# Nanobody design against a bacterial BrnT family toxin

The target, a BrnT family toxin: MEFEWDEEKNTANQRKHQISFEEATEVFCYPTHETVDSRLEYGEERFIVIGRNSKMLILTVVYTEREARIRIISARRANKQEERLYYEYCTQTY

The starting nanobody (both chains numbered sequentially): EVQLLESGGGEVQPGGSLRLSCAASGFSFSSRTMSWYRQAPGKQREWVSTISLFGSTFYAESVKGRFTISRDNAKNTLYLQMSSLRAEDTAVYYCAKGRGAGAVIHPEEYDYWGQGTLVTVKP

Backbone model:
């Protein structure tokens, strides 16, 4: 997977949320719950993904697509509601 | 416009094999998560398998070890190789396109669907 980000934003995110964008990329290695924030005009959408990392921490990651690259915008620990969505959408209950 | 066209369905004996194909057009195939779903008569659509844009694969427990999802980005084609088929695999199989890069497995998270191809495993 090819990822990109603004390094200044990565540093700020680590200070605020104790999550690096490097760690955030791990959510793409496991099943996720994903929604689209399309408030922006035509040409750019933001995706809000709830997934887990290798340490079983549930994260909420915001990204956009830049051609074949995933641009990380922000990452934090999921709140309680988002954790419920993770378990609802990322586990088989059929 | 997005189009997904499944093919390769048919009748097969128990223990047999089939290969399903999904021809995709109208979007950047290589940059999207893709999935197979199936629906037996009178049942809800069931997740079968997901492949990410980077080739990571995920399977429902009921098919793990028997089915293999793959993609050919040069041909804009998604595949499902089915082996050791059982009567409970009888269903219409659907190709589905994800909205983004996340490896989603819930049908509400897919924005486009093919019309399906029927797989019948004889008793």
């Amino acid at each position: 997977m090819e990822f990109e980000w603004d390094e200044e934003k990565n540093t700020a995110n680590q200070r605020k949320h104790q999550i690096s964008f490097e760690e955030a990329t791990e959510v793409f290695c496991y099943p996720t719950h994903e929604t689209v924030d399309s408030r922006l005009e035509y040409g750019e959408e933001r995706f809000i993904v709830i997934g887990r990392n290798s340490k079983m921490l549930i994260l909420t990651v915001v990204y956009t697509e830049r051609e074949a690259r995933i641009r990380i915008i922000s990452a934090r620990r999921a709140n309680k509601q988002e954790e419920r969505l993770y378990y609802e959408y990322c586990t088989q209950t059929y | 416009e997005v189009q997904l066209l499944e093919s390769g369905g048919g009748e097969v004996q128990p223990g047999g094999s089939l290969r399903l194909s999904c021809a995709a057009s109208g979007f950047s195939f290589s940059s999207r998560t893709m999935s197979w779903y199936r629906q037996a008569p009178g049942k809800q659509r069931e997740w079968v398998s997901t492949i990410s844009l980077f080739g990571s694969t995920f399977y429902a427990e009921s098919v793990k070890g028997r089915f293999t999802i793959s993609r050919d980005n040069a041909k804009n084609t998604l595949y499902l190789q089915m082996s050791s088929l059982r009567a409970e695999d009888t269903a219409v199989y659907y190709c589905a396109k994800g909205r983004g890069a996340g490896a989603v497995i819930h049908p509400e998270e897919y924005d486009y669907w093919g019309q399906g191809t029927l797989v019948t495993v004889k008793p």

All structures and effects on binding described here were computed, not measured.

## CDR2 and CDR3 around target residues 28–36

Design 1 made S52Y/G102I in the starting nanobody, where Ser52 had no stable contact and Gly102 made a backbone hydrogen bond to target Glu34. Predicted affinity was far lower. No reliable complex emerged, perhaps because at least one of the larger side chains lacked room.

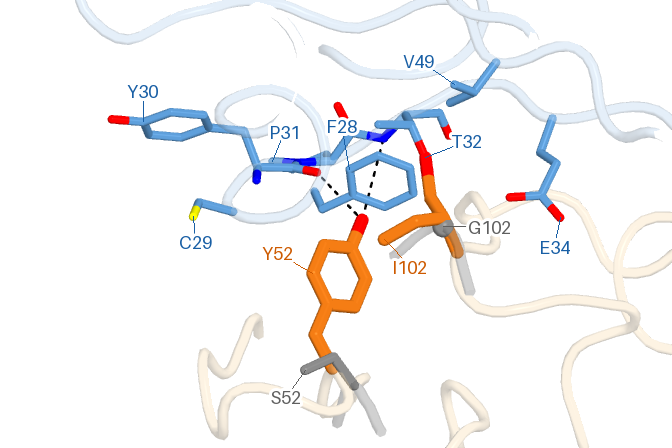
S52Y/G102I near target Phe28, Thr32 and Glu34, with old side chains gray, new ones orange and target residues blue. The close-ups each come from a single predicted structure, whose polar contacts are dashed; the text follows the consensus of the predictions, so the two can differ.

Design 2 changed the same unengaged serine alone, with S52D. The modelled interaction got weaker. The aspartate only grazed target Phe28, and binder Ala101 lost its packing against that ring. A charge may be poorly tolerated beside this nonpolar surface.

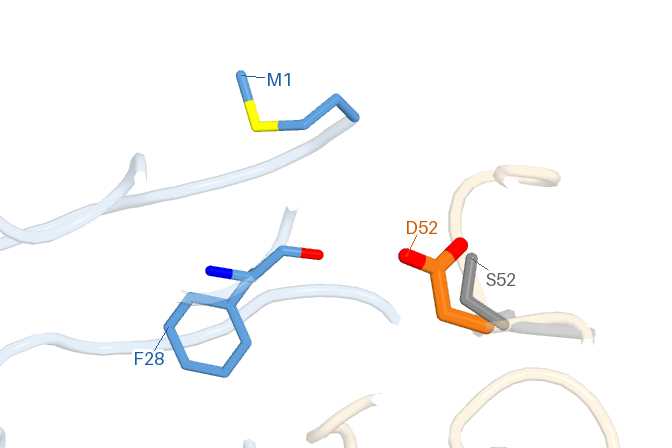
S52D beside target Met1 and Phe28.

In design 3, I105M/E109M replaced an isoleucine lying against target Pro31 and Cys90 and a glutamate engaging target His33, Glu34 and Tyr89. Computed binding held about level. Binder Met105 kept Pro31, Met109 met Glu34 and Val36, and Arg99 gained a salt bridge to target Glu45, possibly offsetting the lost hydrogen bonds.

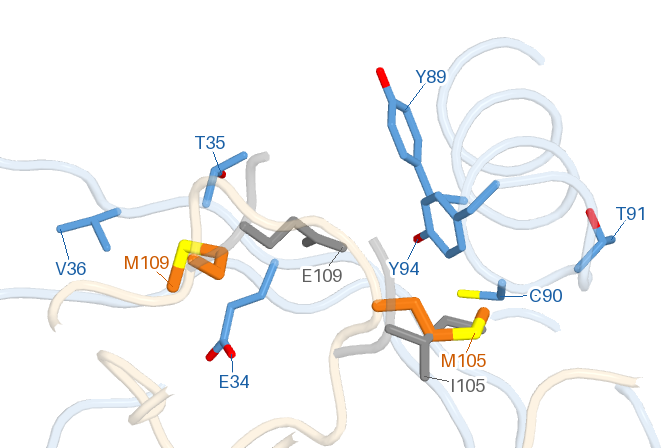
I105M/E109M with target Glu34, Val36, Tyr89 and Cys90.

Design 4, G102Y/E109L, altered that glutamate again, along with the glycine bonded to target Glu34. The pair was predicted to be very harmful. It gave no dependable structure, so crowding at position 102 is only a plausible explanation.

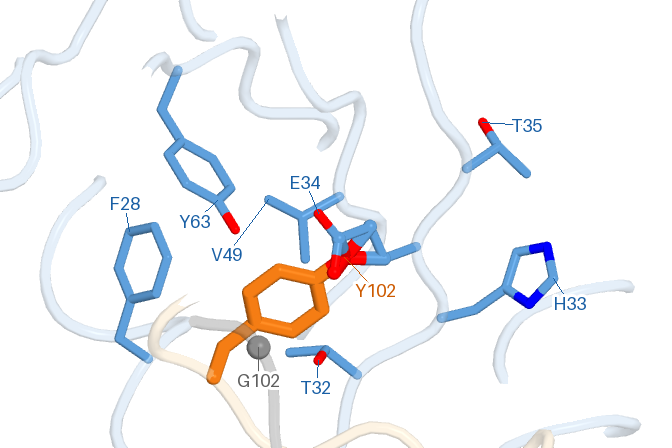
G102Y among target Thr32, Glu34, Val49 and Tyr63.

## The three loops and the edges of the site

Design 5 carried R32N/R99V. Binder Arg32 had formed a salt bridge with target Glu65, while Arg99 had rested on target Val36. Computed binding went down. Valine still reached Val36, but asparagine found no lasting partner, which suggests that the charge pair mattered.

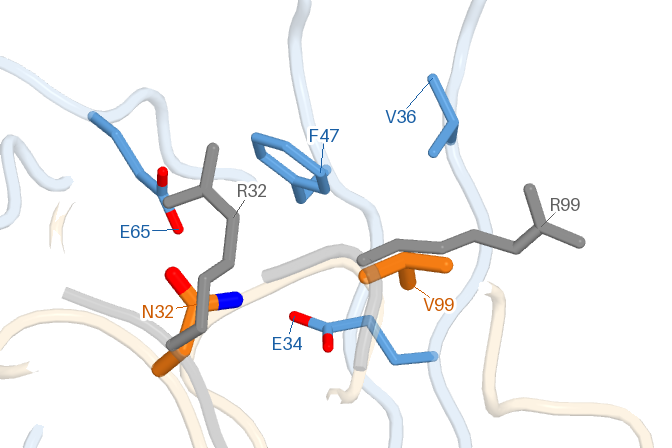
R32N/R99V with target Val36 and Glu65.

Design 6, still built on the starting sequence, introduced L53V/I105F. The leucine had touched target Met1, and the isoleucine target Pro31 and Cys90. Predicted affinity was higher, and this became the running best. Binder Val53 retained Met1, while Phe105 lay against Pro31 and Tyr94 and made a backbone hydrogen bond to Tyr89. Binder Phe54 and Ser56 also gained contacts with target Cys29. The broad ring may have seated the loops better, although neither mutation was tested alone.

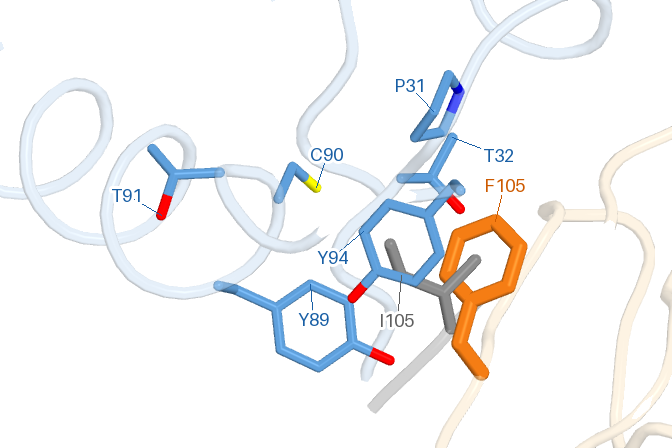
I105F near target Pro31, Tyr89 and Tyr94.

## CDR3 and its CDR2 neighbours

In design 7, G100K replaced a glycine that only brushed target Glu34, Phe47 and Tyr63. The modelled interaction got much weaker. The nanobody could not be placed with confidence. Glycine needs little space and allows unusual backbone angles, and the loop probably relied on one or both properties.

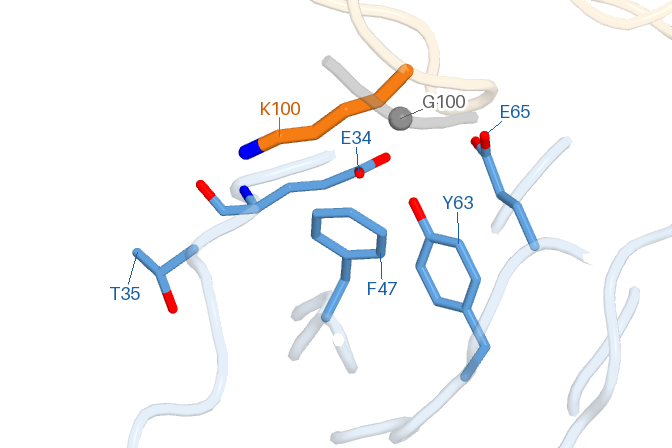
G100K near target Glu34, Phe47 and Tyr63.

Design 8, H106A, removed a ring that leaned on target Tyr89. This was predicted to be harmless, though it was not carried forward. Alanine made no persistent contact, implying that the histidine's packing contributed little.

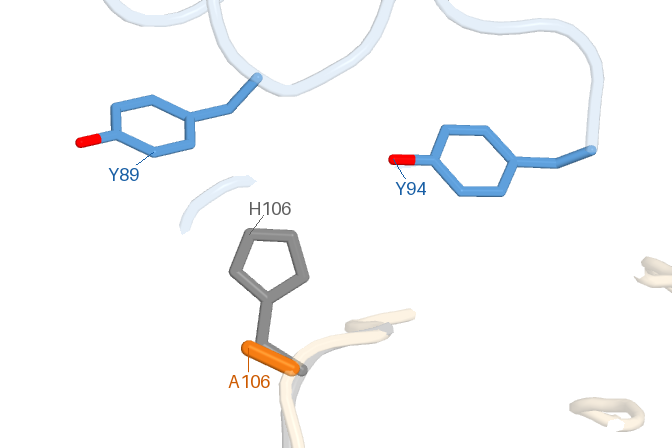
H106A beside target Tyr89 and Tyr94.

Design 9 made A101Y/E109V. The alanine had nestled against target Phe28, Tyr63 and Ile70, and the glutamate had hydrogen-bonded to target Tyr89. Computed binding went down sharply. The new tyrosine additionally reached target Met1 and Glu65, but the nanobody shifted, CDR2 lost contacts with target Cys29, and valine could not keep the Tyr89 bond. An oversized side chain may have gained contacts by displacing its neighbours.

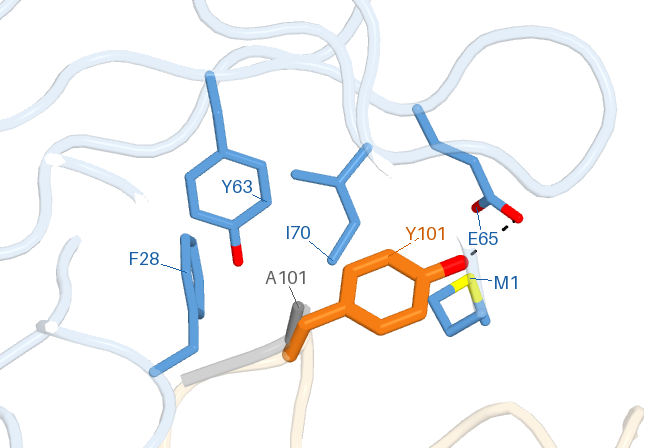
A101Y among target Met1, Phe28, Tyr63, Glu65 and Ile70.

Design 10, S56Y/A103S, changed a serine bonded to the backbone of target Cys29 and an alanine paired backbone to backbone with target Thr32. The mutations were predicted to impair binding. Tyrosine touched Cys29 without the hydrogen bond, and binder Ser103 stayed bonded to Thr32 but lost the backbone pairing. Either loss could have been responsible.

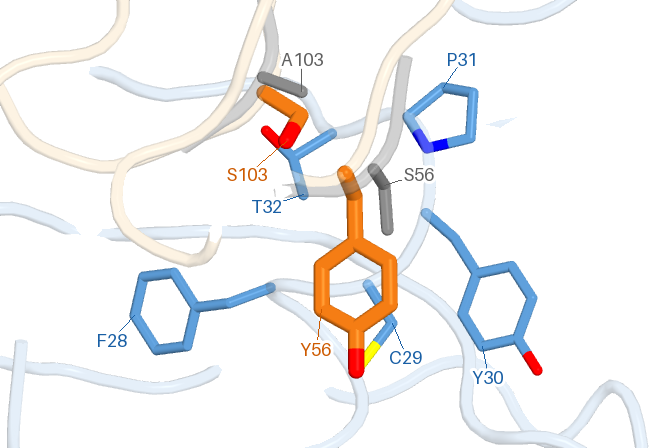
S56Y/A103S along target Phe28 to Thr32.

Design 11 changed only the alanine paired with target Thr32, through A103I. The modelled interaction got stronger, giving a new running best. Isoleucine preserved the backbone bonds and added packing against target Cys29, Tyr30 and Pro31. It probably buried surface that neither alanine nor serine could cover.

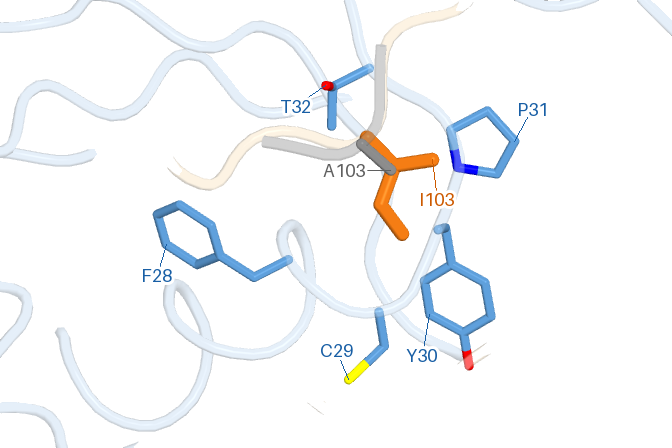
A103I with target Cys29, Tyr30, Pro31 and Thr32.

In design 12, V53T/F105T replaced the valine on target Met1 and the phenylalanine on target Pro31. Predicted affinity was lower. Binder Thr53 still touched Met1, but Thr105 met Tyr94 instead of Pro31. Small polar side chains were likely a poorer match for these nonpolar partners.

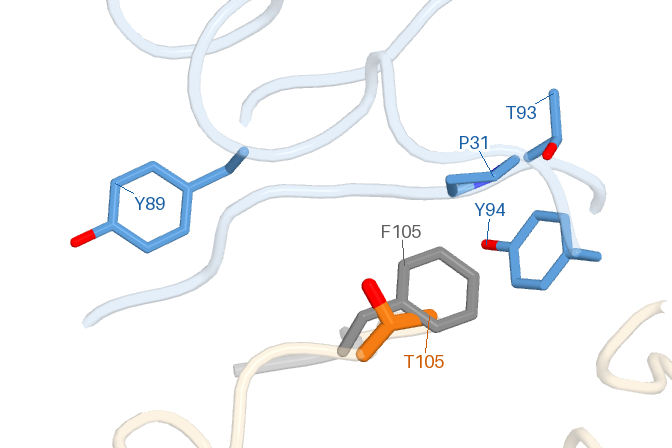
F105T near target Pro31, Tyr89 and Tyr94.

Design 13 combined F54L/E109D. The phenylalanine had covered target Met1, Phe3 and Phe28, while the glutamate had bonded to target His33 and Glu34 and touched Tyr89. Computed binding went up, and both mutations joined the running best. Leucine kept the same patch and added target Cys29; aspartate traded the earlier bonds for one to Tyr89. A closer nonpolar fit, the redirected acid or both may have helped.

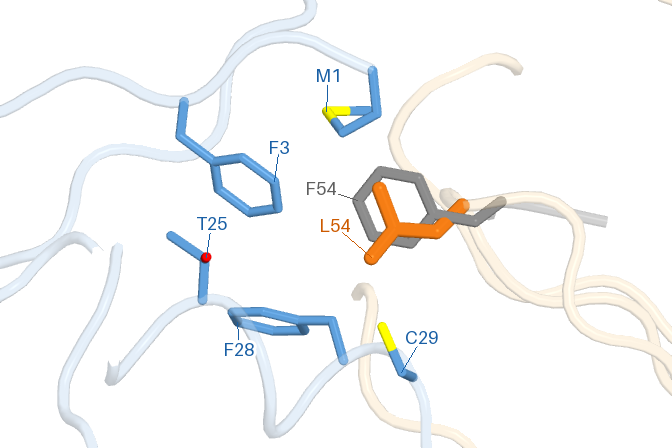
F54L against target Met1, Phe3, Phe28 and Cys29.

## CDR1 and CDR3

Design 14 made S28N/G102F. Binder Ser28 had skimmed target Ala68, and Gly102 had held its backbone bond to target Glu34. Predicted affinity was much lower. Asparagine likewise only skimmed Ala68. The new ring contacted target Thr32, Glu34, Phe47, Val49 and Tyr63, but the backbone bond disappeared, as did binder Ala101's packing on Tyr63. Bulk at position 102 probably disturbed the loop's fit.

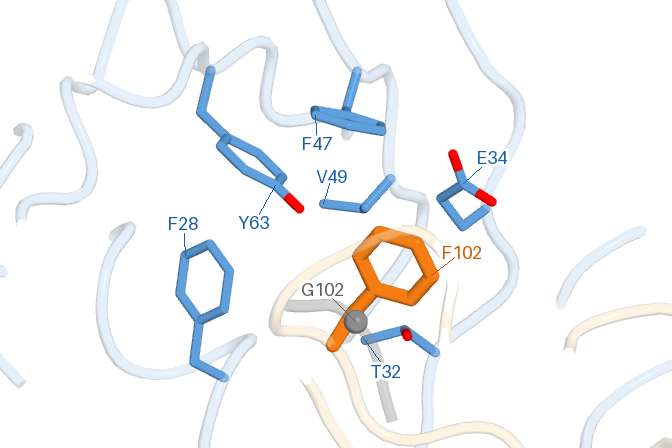
G102F among target Thr32, Glu34, Phe47, Val49 and Tyr63.

Design 15, S28F/H106Y, changed that serine near target Ala68 and the histidine lying against target Tyr89, Gln92 and Thr93. The modelled interaction was essentially unchanged, and neither mutation was kept. Phenylalanine reached target Glu65, Glu67 and Ala68, while tyrosine touched Tyr89 and bonded to its backbone. These contacts may have been too exposed to add much.

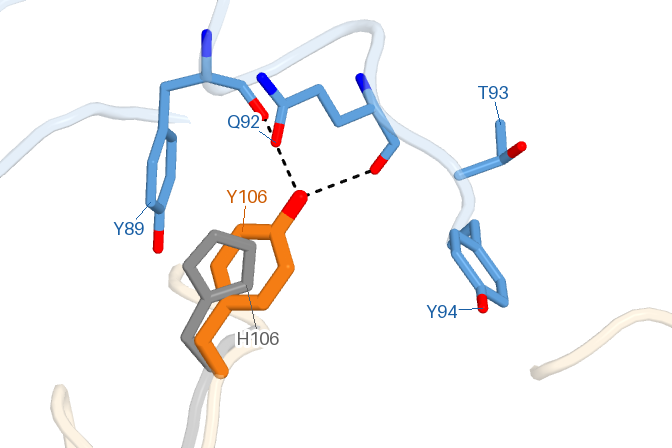
H106Y beside target Tyr89, Gln92 and Thr93.

In design 16, S31A/V104L replaced a serine resting on target Ala68 and a valine in slight contact with target Thr32, Glu34 and Tyr89. This was predicted to be harmful. Alanine met target Glu65 and leucine pressed against target His33, Glu34 and Tyr89, but binder Ala101 lost target Ile70. The longer leucine may have nudged CDR3 out of place.

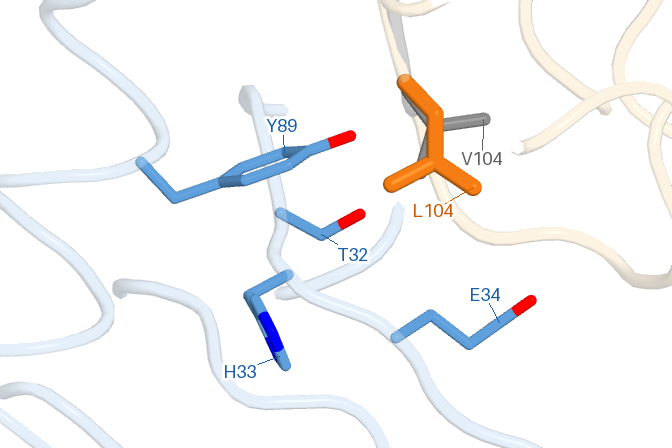
V104L with target Thr32, His33, Glu34 and Tyr89.

## CDR2 at target Cys29, and the flanks of CDR3

Design 17 introduced L54H/H106W. The leucine had covered target Met1, Phe3, Phe28 and Cys29, and the histidine target Tyr89, Gln92 and Thr93. Computed binding went down. Binder His54 bonded to the backbone of target Phe28 and Cys29 but left Met1 and Phe3, while tryptophan retained only Tyr89. The new polar bonds apparently did not repay the lost packing.

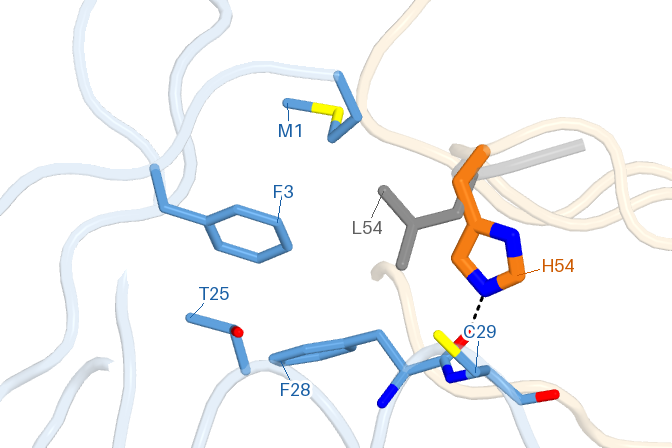
L54H near target Met1, Phe3, Phe28 and Cys29.

Design 18, L54V, shortened the leucine on that same nonpolar patch. Predicted affinity stayed about the same, and the running best kept leucine. Valine gave up target Met1 but held Phe3, Phe28 and Cys29, suggesting that a smaller hydrophobic side chain was enough.

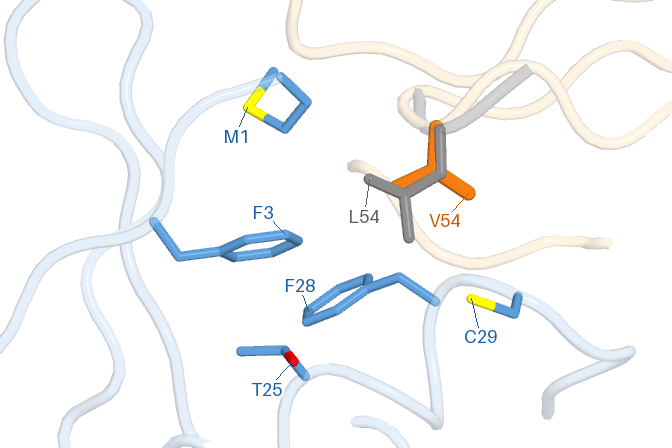
L54V near target Met1, Phe3, Phe28 and Cys29.

Design 19 made S56R/G100K at lightly engaged positions, the serine near target Cys29 and the glycine near target Glu34, Phe47 and Tyr63. The pair was predicted to impair binding severely. No trustworthy complex resulted, as with G100K alone, so the lysine was probably sufficient to explain it.

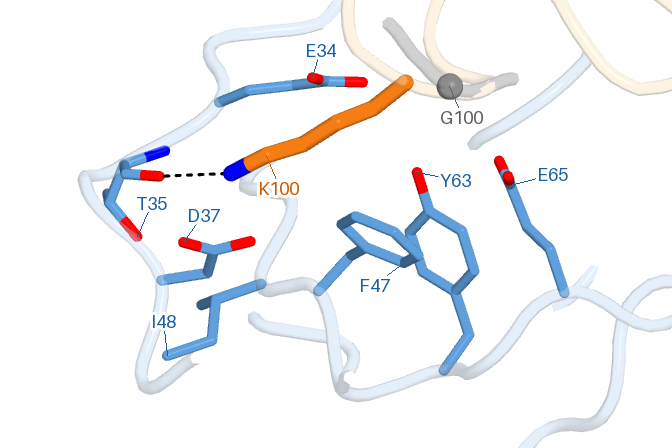
G100K with target Glu34, Phe47, Tyr63 and Glu65.

## The whole interface

The overall best was design 13, which carried L53V/F54L/A103I/I105F/E109D and had far higher predicted affinity than the start.

Its sequence: EVQLLESGGGEVQPGGSLRLSCAASGFSFSSRTMSWYRQAPGKQREWVSTISVLGSTFYAESVKGRFTISRDNAKNTLYLQMSSLRAEDTAVYYCAKGRGAGIVFHPEDYDYWGQGTLVTVKP

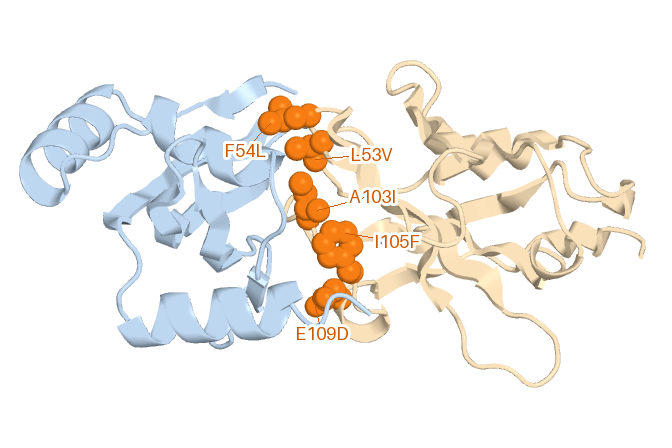
The final complex, with the target pale blue, the binder pale orange and side chains that differ from the start as orange spheres.

The predictions favored a CDR3 that stayed small at Gly100, Ala101 and Gly102, fitting against target Phe28, Tyr63 and Ile70 and making backbone hydrogen bonds to Tyr63 and Glu34. Just beyond, they favored nonpolar bulk. Binder Ile103, covering target Cys29 to Pro31 while paired with Thr32, had the clearest support. Phe105 on target Pro31 and Asp109 bonded to target Tyr89 were favored only alongside other mutations.

In CDR2, the predictions favored aliphatic side chains at 53 and 54 against the target's Met1, Phe3 and Phe28 patch, while binder positions 28 and 106 appeared to offer little gain. They argued against aspartate at 52 and, less certainly, against polar residues at 53, 54 or 105 or losing Arg32 and Arg99 together. Above all, they disfavored large side chains at binder positions 100–102, even when those added contacts.